Student: The target is a fructose-specific permease from Actinomycetota, possibly just one domain. Its site spans helices, loops and a strand, mixing hydrophobic and charged residues.

The target sequence: MSTELITTELVDLDLADDDRRAAVRSLAERLVTAGRVTDLDRFLTDVEARESQMPTGLEGGIGIPHCRSAAVTTPTLAFGRSTGGIDFGAEDGPAKLIFLIAAPEGGGSDHMTVLAALARRLVRAEFKQTLLEATDPAQVAEYVREEVTP

The starting minibinder: FRRDLRRFIRRAEEGDHDALAFLFVLLGRHPPDREVSEEVLETFERYGKEVLPELYEDAEEMVERAERQ

A model of the two together, with the target as the first chain:
């Protein structure tokens, strides 16, 4: 049986956080509960190290925190939506759609494959609009899984 | 925009291939600026053609489409 890239429990359509580190922690806690991350503090350290090398905010209200970490068991994506937006460093303003990509260290280019698939969708306005308007986490998980799974 | 563009290009030159995906998103957000398109394609040609060939092909297509306008 294959492990799904994203599941209902990895979707948060109403992130309450207003700070990048807090939002990443909120999504990472879902990864821990789902068994995708085995050491929360290690994972958060790895994400922050990656973010300090290159902030992951993109124009159009997108944040893509990510890392390769020994704490990750399988390639996984967690999705968060914030109505008020969270500063991920983009010049045009805060991120409202947050994609947290977790990849194991021994997995070759798994995170790059997910990141590239996501990038190909993010250039399409319909992908972003669907996620902004969505109301059902299970439908979001299915949609993102179908669009982004390599 | 140009600050982020320069940062992502520099990261790609330093071997951070994740930056290529970010450059791809920026390219799709700002057509048809020719200066941006040329910088991004040059970066993909140099650092991404082998690593992310499908993304490079998509980037070429986006630029070609913009040039026809």
């Amino acid at each position: 049986m294959s492990t799904e890239l994203i599941t209902t429990e990895l979707v948060d359509l109403d992130l309450a956080d207003d700070d990048r580190r807090a939002a990443v922690r909120s999504l990472a806690e879902r990864l821990v509960t789902a068994g995708r991350v085995t050491d929360l503090d290690r994972f958060l350290t790895d994400v922050e190290a990656r973010e300090s090398q290159m902030p992951t905010g993109l124009e159009g209200g997108i944040g893509i925190p990510h890392c390769r970490s020994a704490a990750v068991t399988t390639p996984t994506l967690a999705f968060g939506r914030s109505t008020g937006g969270i500063d991920f460093g983009a010049e045009d303003g805060p991120a409202k759609l947050i994609f947290l990509i977790a990849a194991p260290e021994g997995g070759g280019s798994d995170h790059m494959t997910v990141l590239a698939a996501l990038a190909r969708r993010l250039v399409r306005a319909e992908f972003k609009q669907t996620l902004l308007e969505a109301t059902d986490p299970a439908q979001v998980a299915e949609y993102v899984r179908e669009e982004v799974t390599p | 925009f140009r600050r982020d563009l320069r940062r992502f290009i520099r990261r790609a030159e330093e071997g951070d291939h994740d930056a290529l995906a970010f450059l791809f998103v920026l390219l799709g957000r700002h057509p048809p600026d020719r200066e941006v398109s040329e910088e991004v394609l040059e970066t993909f040609e140099r650092y991404g053609k082998e690593v992310l060939p499908e993304l490079y092909e998509d980037a070429e297509e986006m630029v070609e489409r913009a040039e026809r306008q």

Tutor: All structures and binding changes here are computed predictions, unconfirmed by measurement. Each mutant alters the best binder so far, the template, and is compared with it.

Student: Phe22, in helix 2, contacts target Met54, Thr56, Leu58, Ile64, His66 and Leu115. Which way, if any, would Phe22Asn move binding?

Tutor: Sharply downward, in the prediction, with no reliable placement. Small, polar asparagine probably cannot fill this largely hydrophobic pocket.

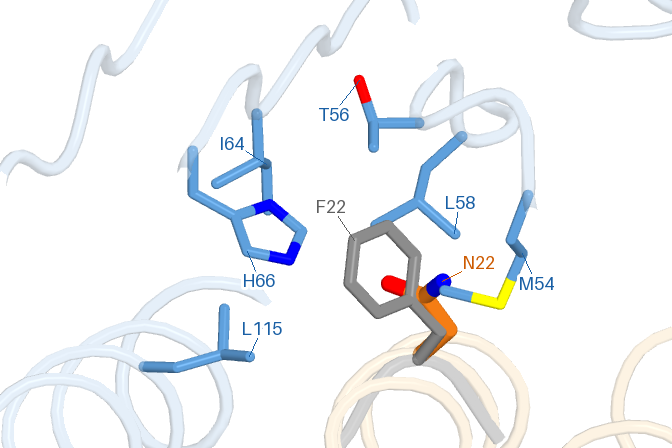
Phe22Asn overlaid on the template's pose (old side chain gray, new orange), with target Met54, Leu58 and His66 in blue. Dashes in these pictures mark polar contacts in a single prediction; the text follows the consensus of the predictions, so the two can differ.

Student: Phe1, at the N-terminus, touches target Glu59, and its backbone hydrogen-bonds to target Glu91. Is Phe1Pro tolerated without losing affinity?

Tutor: No, predicted affinity falls steeply and the pose becomes uncertain, perhaps because those contacts are lost.

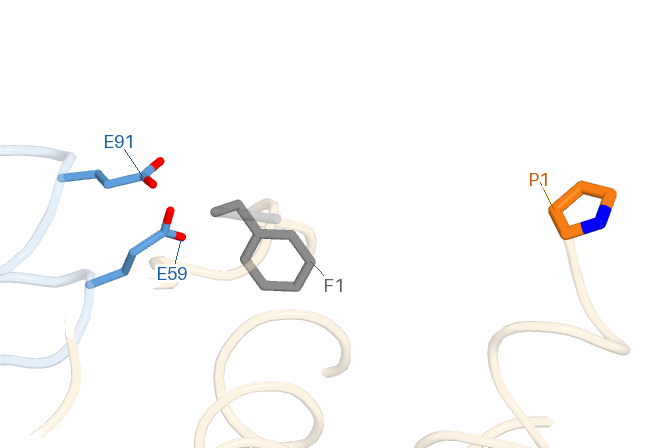
Phe1Pro overlaid near target Glu59 and Glu91.

Student: In helix 1, Arg3 salt-bridges target Glu91 and Arg7 touches target Pro55. Phe24, in helix 2, covers target Ala119, Arg120 and Val123. Do Arg3Asn, Arg7Met and Phe24Tyr together favour binding?

Tutor: They are predicted to disfavour it strongly, leaving no dependable pose. A lost salt bridge or buried hydroxyl could contribute.

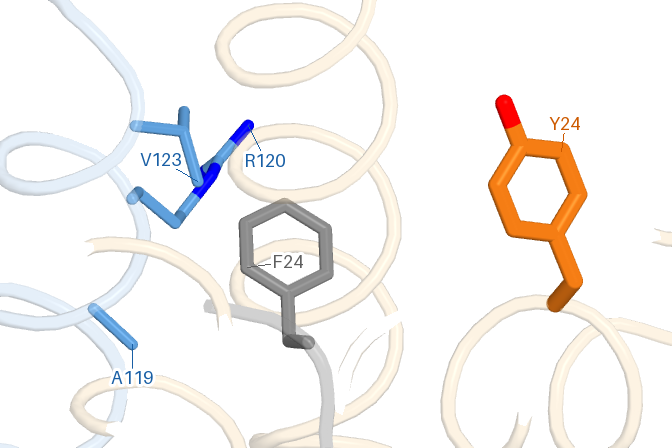
Phe24Tyr overlaid near target Ala119, Arg120 and Val123.

Student: Back in the pocket around target Met54 and Leu58, how would you classify Phe22Lys?

Tutor: Predicted binding decreases. Lysine keeps target Met54, Thr56, Leu58 and Ile64 and hydrogen-bonds to target Pro55's backbone. Its carbon chain seems to replace the ring partly, but its charge approaches target Arg50.

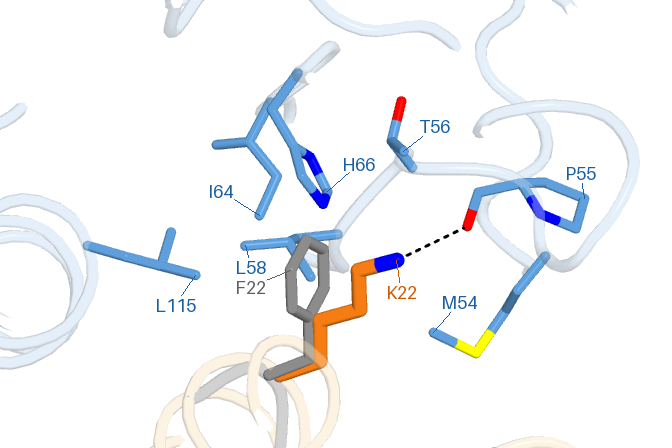
Phe22Lys among target Met54, Pro55, Thr56 and Leu58.

Student: Ala19, in helix 2, rests on target Met54. How does Ala19Leu rate for affinity?

Tutor: Strongly negative, by prediction. No convincing pose emerges; leucine may be too bulky here.

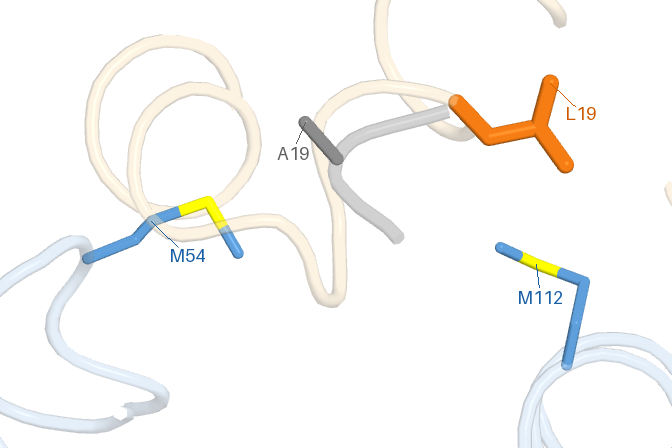
Ala19Leu overlaid near target Met54 and Met112.

Student: Phe8, in helix 1, contacts target Met54 and Leu58. Binder Arg46 (helix 3) and Met62 (helix 4) lack steady contacts. Where would Phe8Trp, Arg46Glu and Met62Ile move binding?

Tutor: Far downward, as modelled. The placement is uncertain, and no single substitution can be blamed.

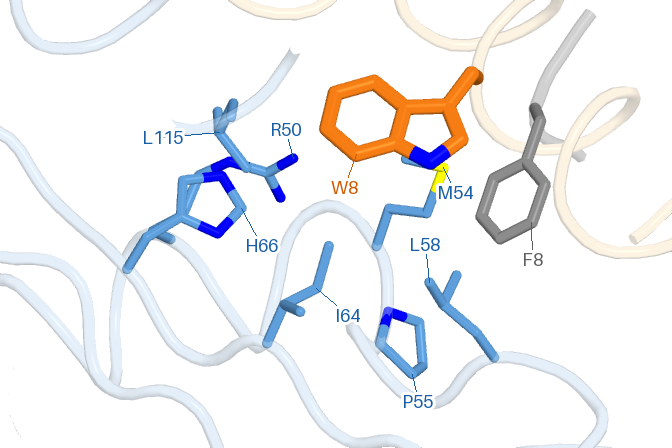
Phe8Trp with target Arg50, Met54 and Leu58.

Student: Ala21, in helix 2, touches target Leu115. Is Ala21Val tolerated alongside Phe1Pro and Phe8Trp, which replace the rings on target Glu59 and on Met54 and Leu58?

Tutor: Yes, and predicted affinity even improves, so all three enter the template. Pro1 has no steady contact, while Trp8 and Val21 keep their predecessors' partners. Binder Leu55 gains target Ala116, though binder Phe22 loses target Ile64, His66 and Leu115. The larger side chains may fit more snugly, but credit cannot be divided. Phe1Pro fares badly alone, so context seems to matter.

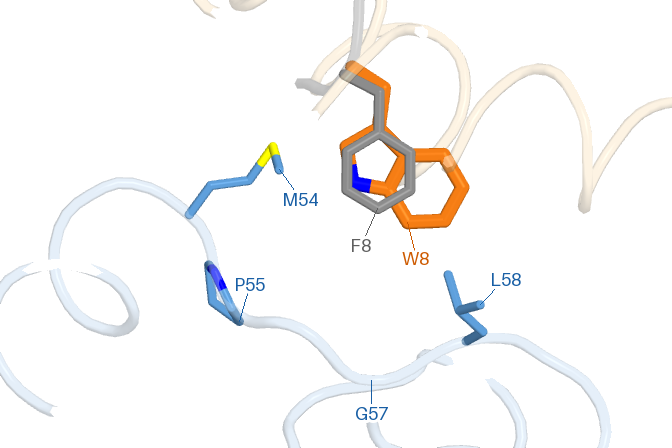
Phe8Trp beside target Met54 and Leu58.

Student: Binder Phe22 now touches target Met54, Thr56 and Leu58. Does Phe22Tyr favour or disfavour binding?

Tutor: It favours predicted binding and joins the template. Tyrosine keeps those contacts and reaches target Ile64 and His66. Unlike asparagine or lysine, it preserves the ring, and its hydroxyl may suit the pocket's polar edge.

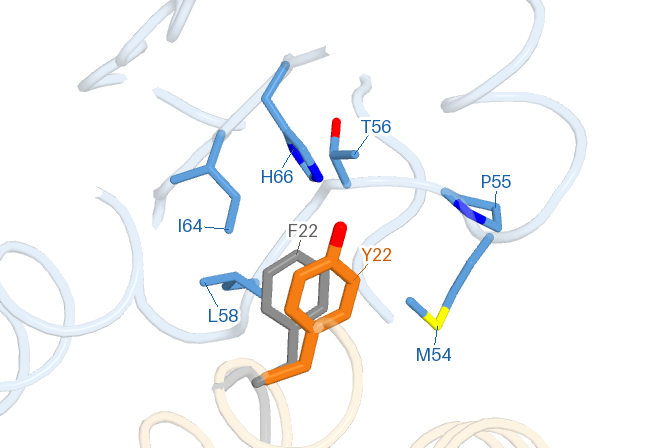
Phe22Tyr among target Met54, Leu58, Ile64 and His66.

Student: Leu55, in helix 4, lies against target Ala116 and Arg120. Classify the effect of Leu55Val.

Tutor: Modelled binding is greatly decreased. Valine keeps both partners, but binder Arg3, Trp8 and Ala19 lose contacts. The shorter, beta-branched side chain may unsettle the helix or tilt the binder.

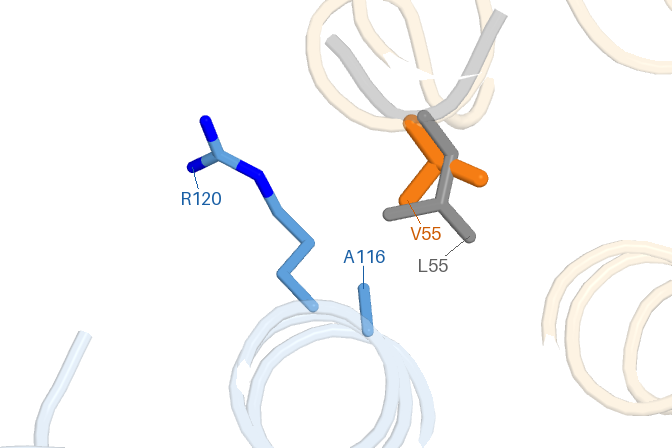
Leu55Val against target Ala116 and Arg120.

Student: Asp4, in helix 1, touches the like-charged target Glu91. Binder Phe24 covers target Ala119, Arg120 and Val123, and its neighbour Val25 meets target Leu58 and Ala119. Rate Asp4Asn with Phe24Ile and Val25Arg.

Tutor: Very negative for expected affinity, with no trustworthy pose. Burying arginine among hydrophobic residues is one possible cause.

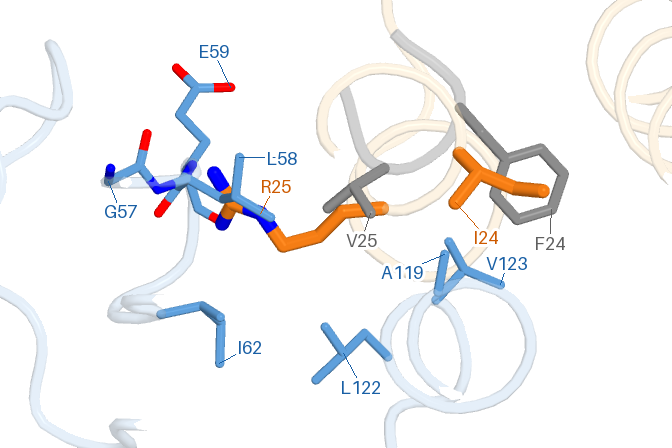
Val25Arg and Phe24Ile overlaid near target Leu58, Ala119 and Val123.

Student: In helix 2, Val25 meets target Leu58 and Ala119, and Arg29 touches target Glu59 near Lys128. Binder Met62 grazes target Val123. Which way would Val25Leu, Arg29Met and Met62Glu move binding?

Tutor: Steeply downward, by prediction. Leu25 adds target Leu122, but Met29 and Glu62 only brush the target, and binder Asp16 loses its salt bridge to target Arg50. The binder may sit differently overall.

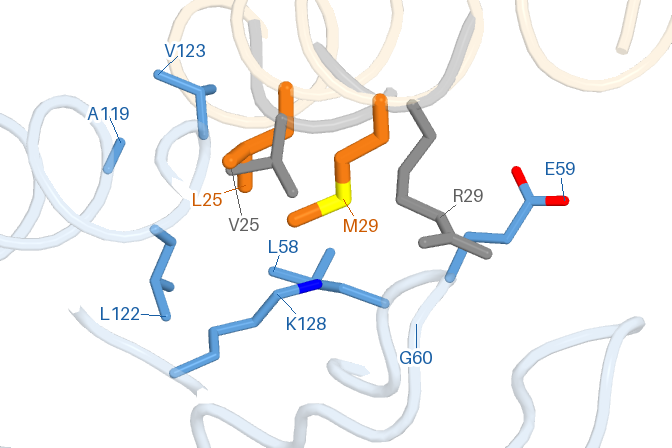
Val25Leu and Arg29Met near target Leu58, Glu59 and Leu122.

Student: In helix 1, Arg2 grazes target Glu91 and Arg3 rests on it. Are Arg2Glu and Arg3Met tolerated with Val25Ala, beside target Leu58 and Ala119?

Tutor: No, much predicted affinity is lost. Neither Glu2 nor Met3 holds a contact, and Ala25 keeps only target Leu58. Poorer charge matching and thinner packing could both matter.

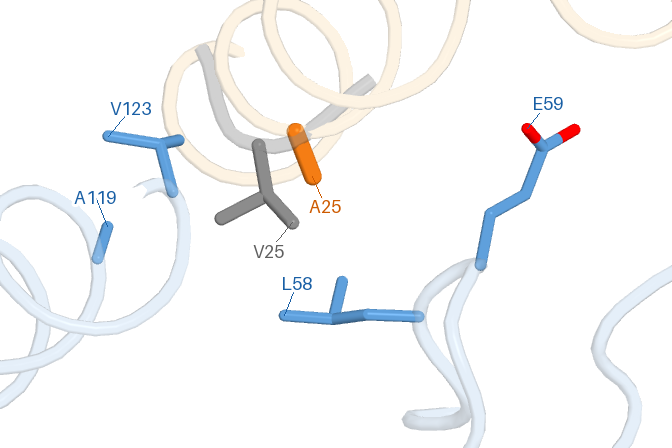
Val25Ala near target Leu58 and Ala119.

Student: Binder Met62 only skims target Val123. Does Met62Gln favour binding?

Tutor: It strongly disfavours modelled binding. Gln62 has no steady contact, and binder Trp8 loses target Leu58. Methionine might support the binder's own fold; the contacts explain little.

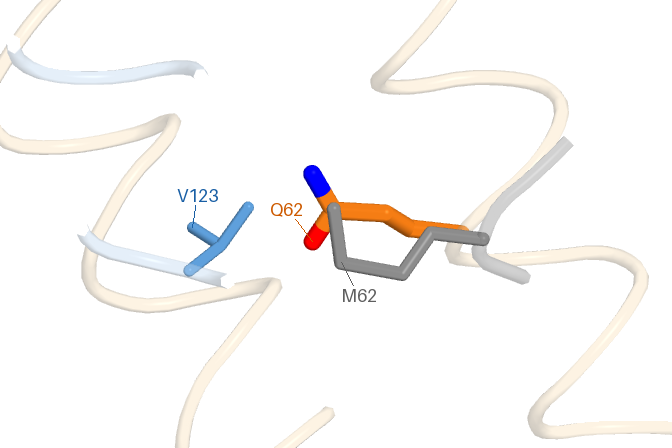
Met62Gln near target Val123.

Student: Binder Arg3 and Asp4 touch target Glu91, and Asp16, in a binder loop, salt-bridges target Arg50. Classify Arg3Met with Asp4Phe and Asp16Leu.

Tutor: Predicted binding is much decreased, without a settled pose. Hydrophobic replacements probably suit these charged partners poorly.

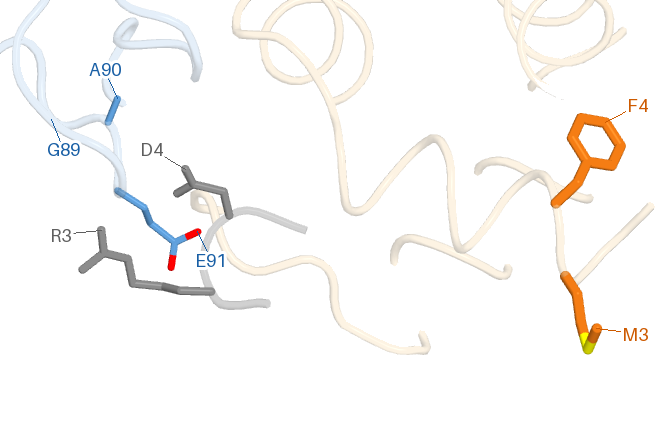
Arg3Met and Asp4Phe overlaid near target Gly89, Ala90 and Glu91.

Student: Binder Phe24 and Leu55 both contact the target helix carrying Arg120, and binder Arg29 touches target Glu59. Rate Phe24Leu with Arg29Ile and Leu55Ile.

Tutor: Strongly negative for computed affinity. No reliable pose appears, suggesting that hydrophobicity cannot stand in for shape or charge.

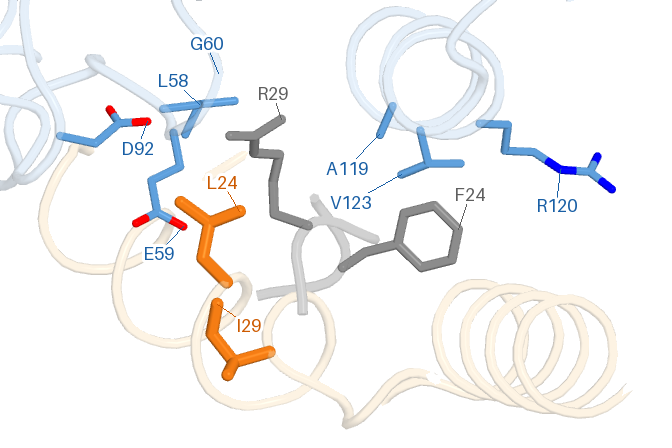
Phe24Leu and Arg29Ile overlaid near target Glu59, Ala119 and Arg120.

Student: Binder Val25 sits between target Leu58 and Ala119. Where would Val25Lys move binding?

Tutor: Far downward, as predicted, with the placement uncertain. A long, charged side chain probably fits this hydrophobic gap badly.

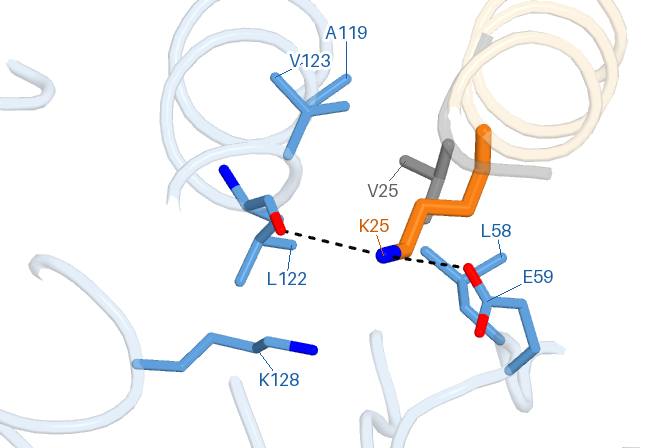
Val25Lys overlaid near target Leu58, Ala119 and Leu122.

Student: Binder Asp4 lies against target Glu91. Is Asp4Glu tolerated?

Tutor: No, expected affinity drops heavily. Glu4 hydrogen-bonds to target Glu91's backbone but sits near the charges of both target Glu59 and Glu91, while binder Arg3 and Trp8 lose contacts. The extra length may displace helix 1.

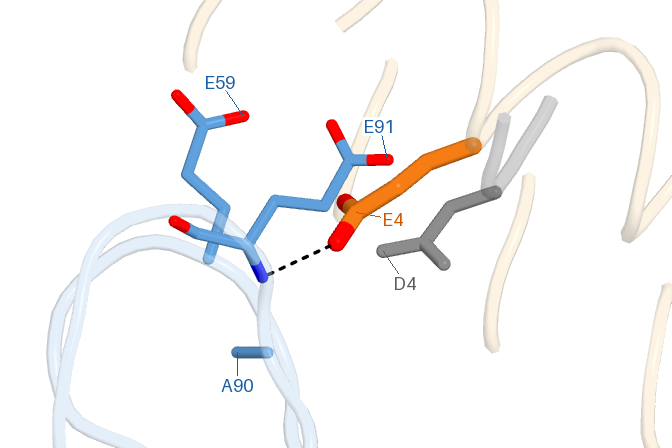
Asp4Glu near target Glu59, Ala90 and Glu91.

Student: Binder Phe24 covers target Ala119, Arg120 and Val123. Does Phe24Arg favour or disfavour binding?

Tutor: It is predicted to disfavour it greatly, with no dependable pose. Arginine likely sacrifices ring packing and repels target Arg120.

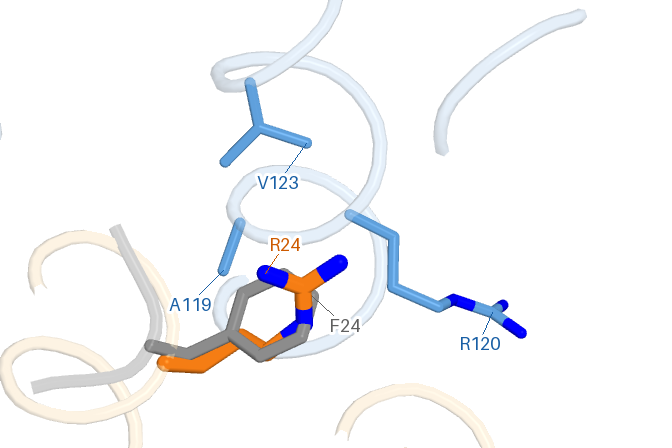
Phe24Arg with target Ala119, Arg120 and Val123.

Student: Pro32, in a binder loop, has no steady target contact. Classify Pro32Ser.

Tutor: Predicted binding increases, and this becomes the template. Ser32 also lacks steady contact, while binder Leu26 replaces binder His30 in packing against target Glu59. The loop may relax, but the contacts give no clear explanation.

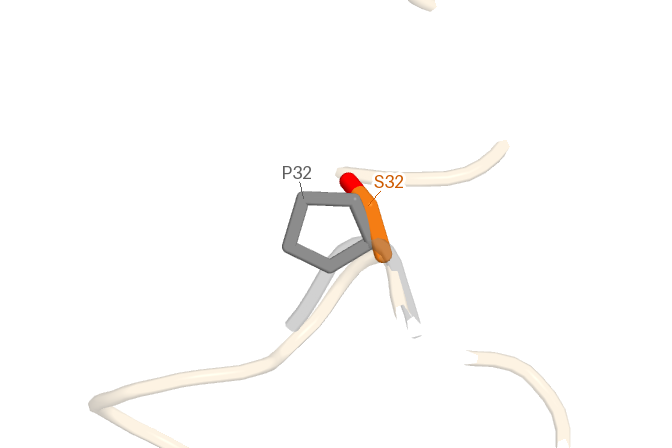
Pro32Ser, with no target residue close enough to draw.

Student: Which design is best overall?

Tutor: The one carrying Phe1Pro, Phe8Trp, Ala21Val, Phe22Tyr and Pro32Ser. It is predicted to bind far better than the start, with a confidently modelled interface.

Its sequence: PRRDLRRWIRRAEEGDHDALVYLFVLLGRHPSDREVSEEVLETFERYGKEVLPELYEDAEEMVERAERQ

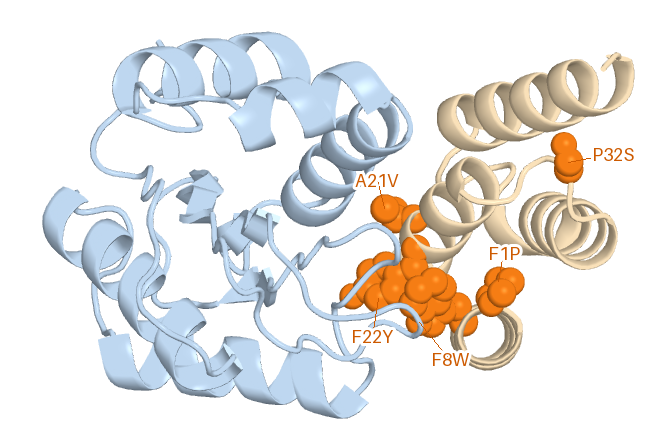
The final complex, target pale blue and binder pale orange, with substituted side chains as orange spheres.

Student: What does this target want from a binder?

Tutor: The predictions favour a closely fitted hydrophobic centre. Aromatic rings at binder positions 8 and 22, preferably tyrosine at 22, cover target Met54 and Leu58. Binder Phe24 covers target Ala119 and Val123. Compact Ala19, Val21 and Val25 fill in along helix 2, with Leu55 on helix 4.

Around that centre, the models favour complementary charges. Binder Asp16 and Asp18 pair with target Arg50, binder Glu54 and Asp58 with target Arg120, and binder Arg29 with target Asp92, though no mutant isolates these pairs.

In the binder, the predictions argue against positive charge at 22, 24 or 25, a small polar residue at 22, extra bulk at 19, and shortening Leu55 to valine. Even mild-looking substitutions such as Asp4Glu and Met62Gln are expected to be costly.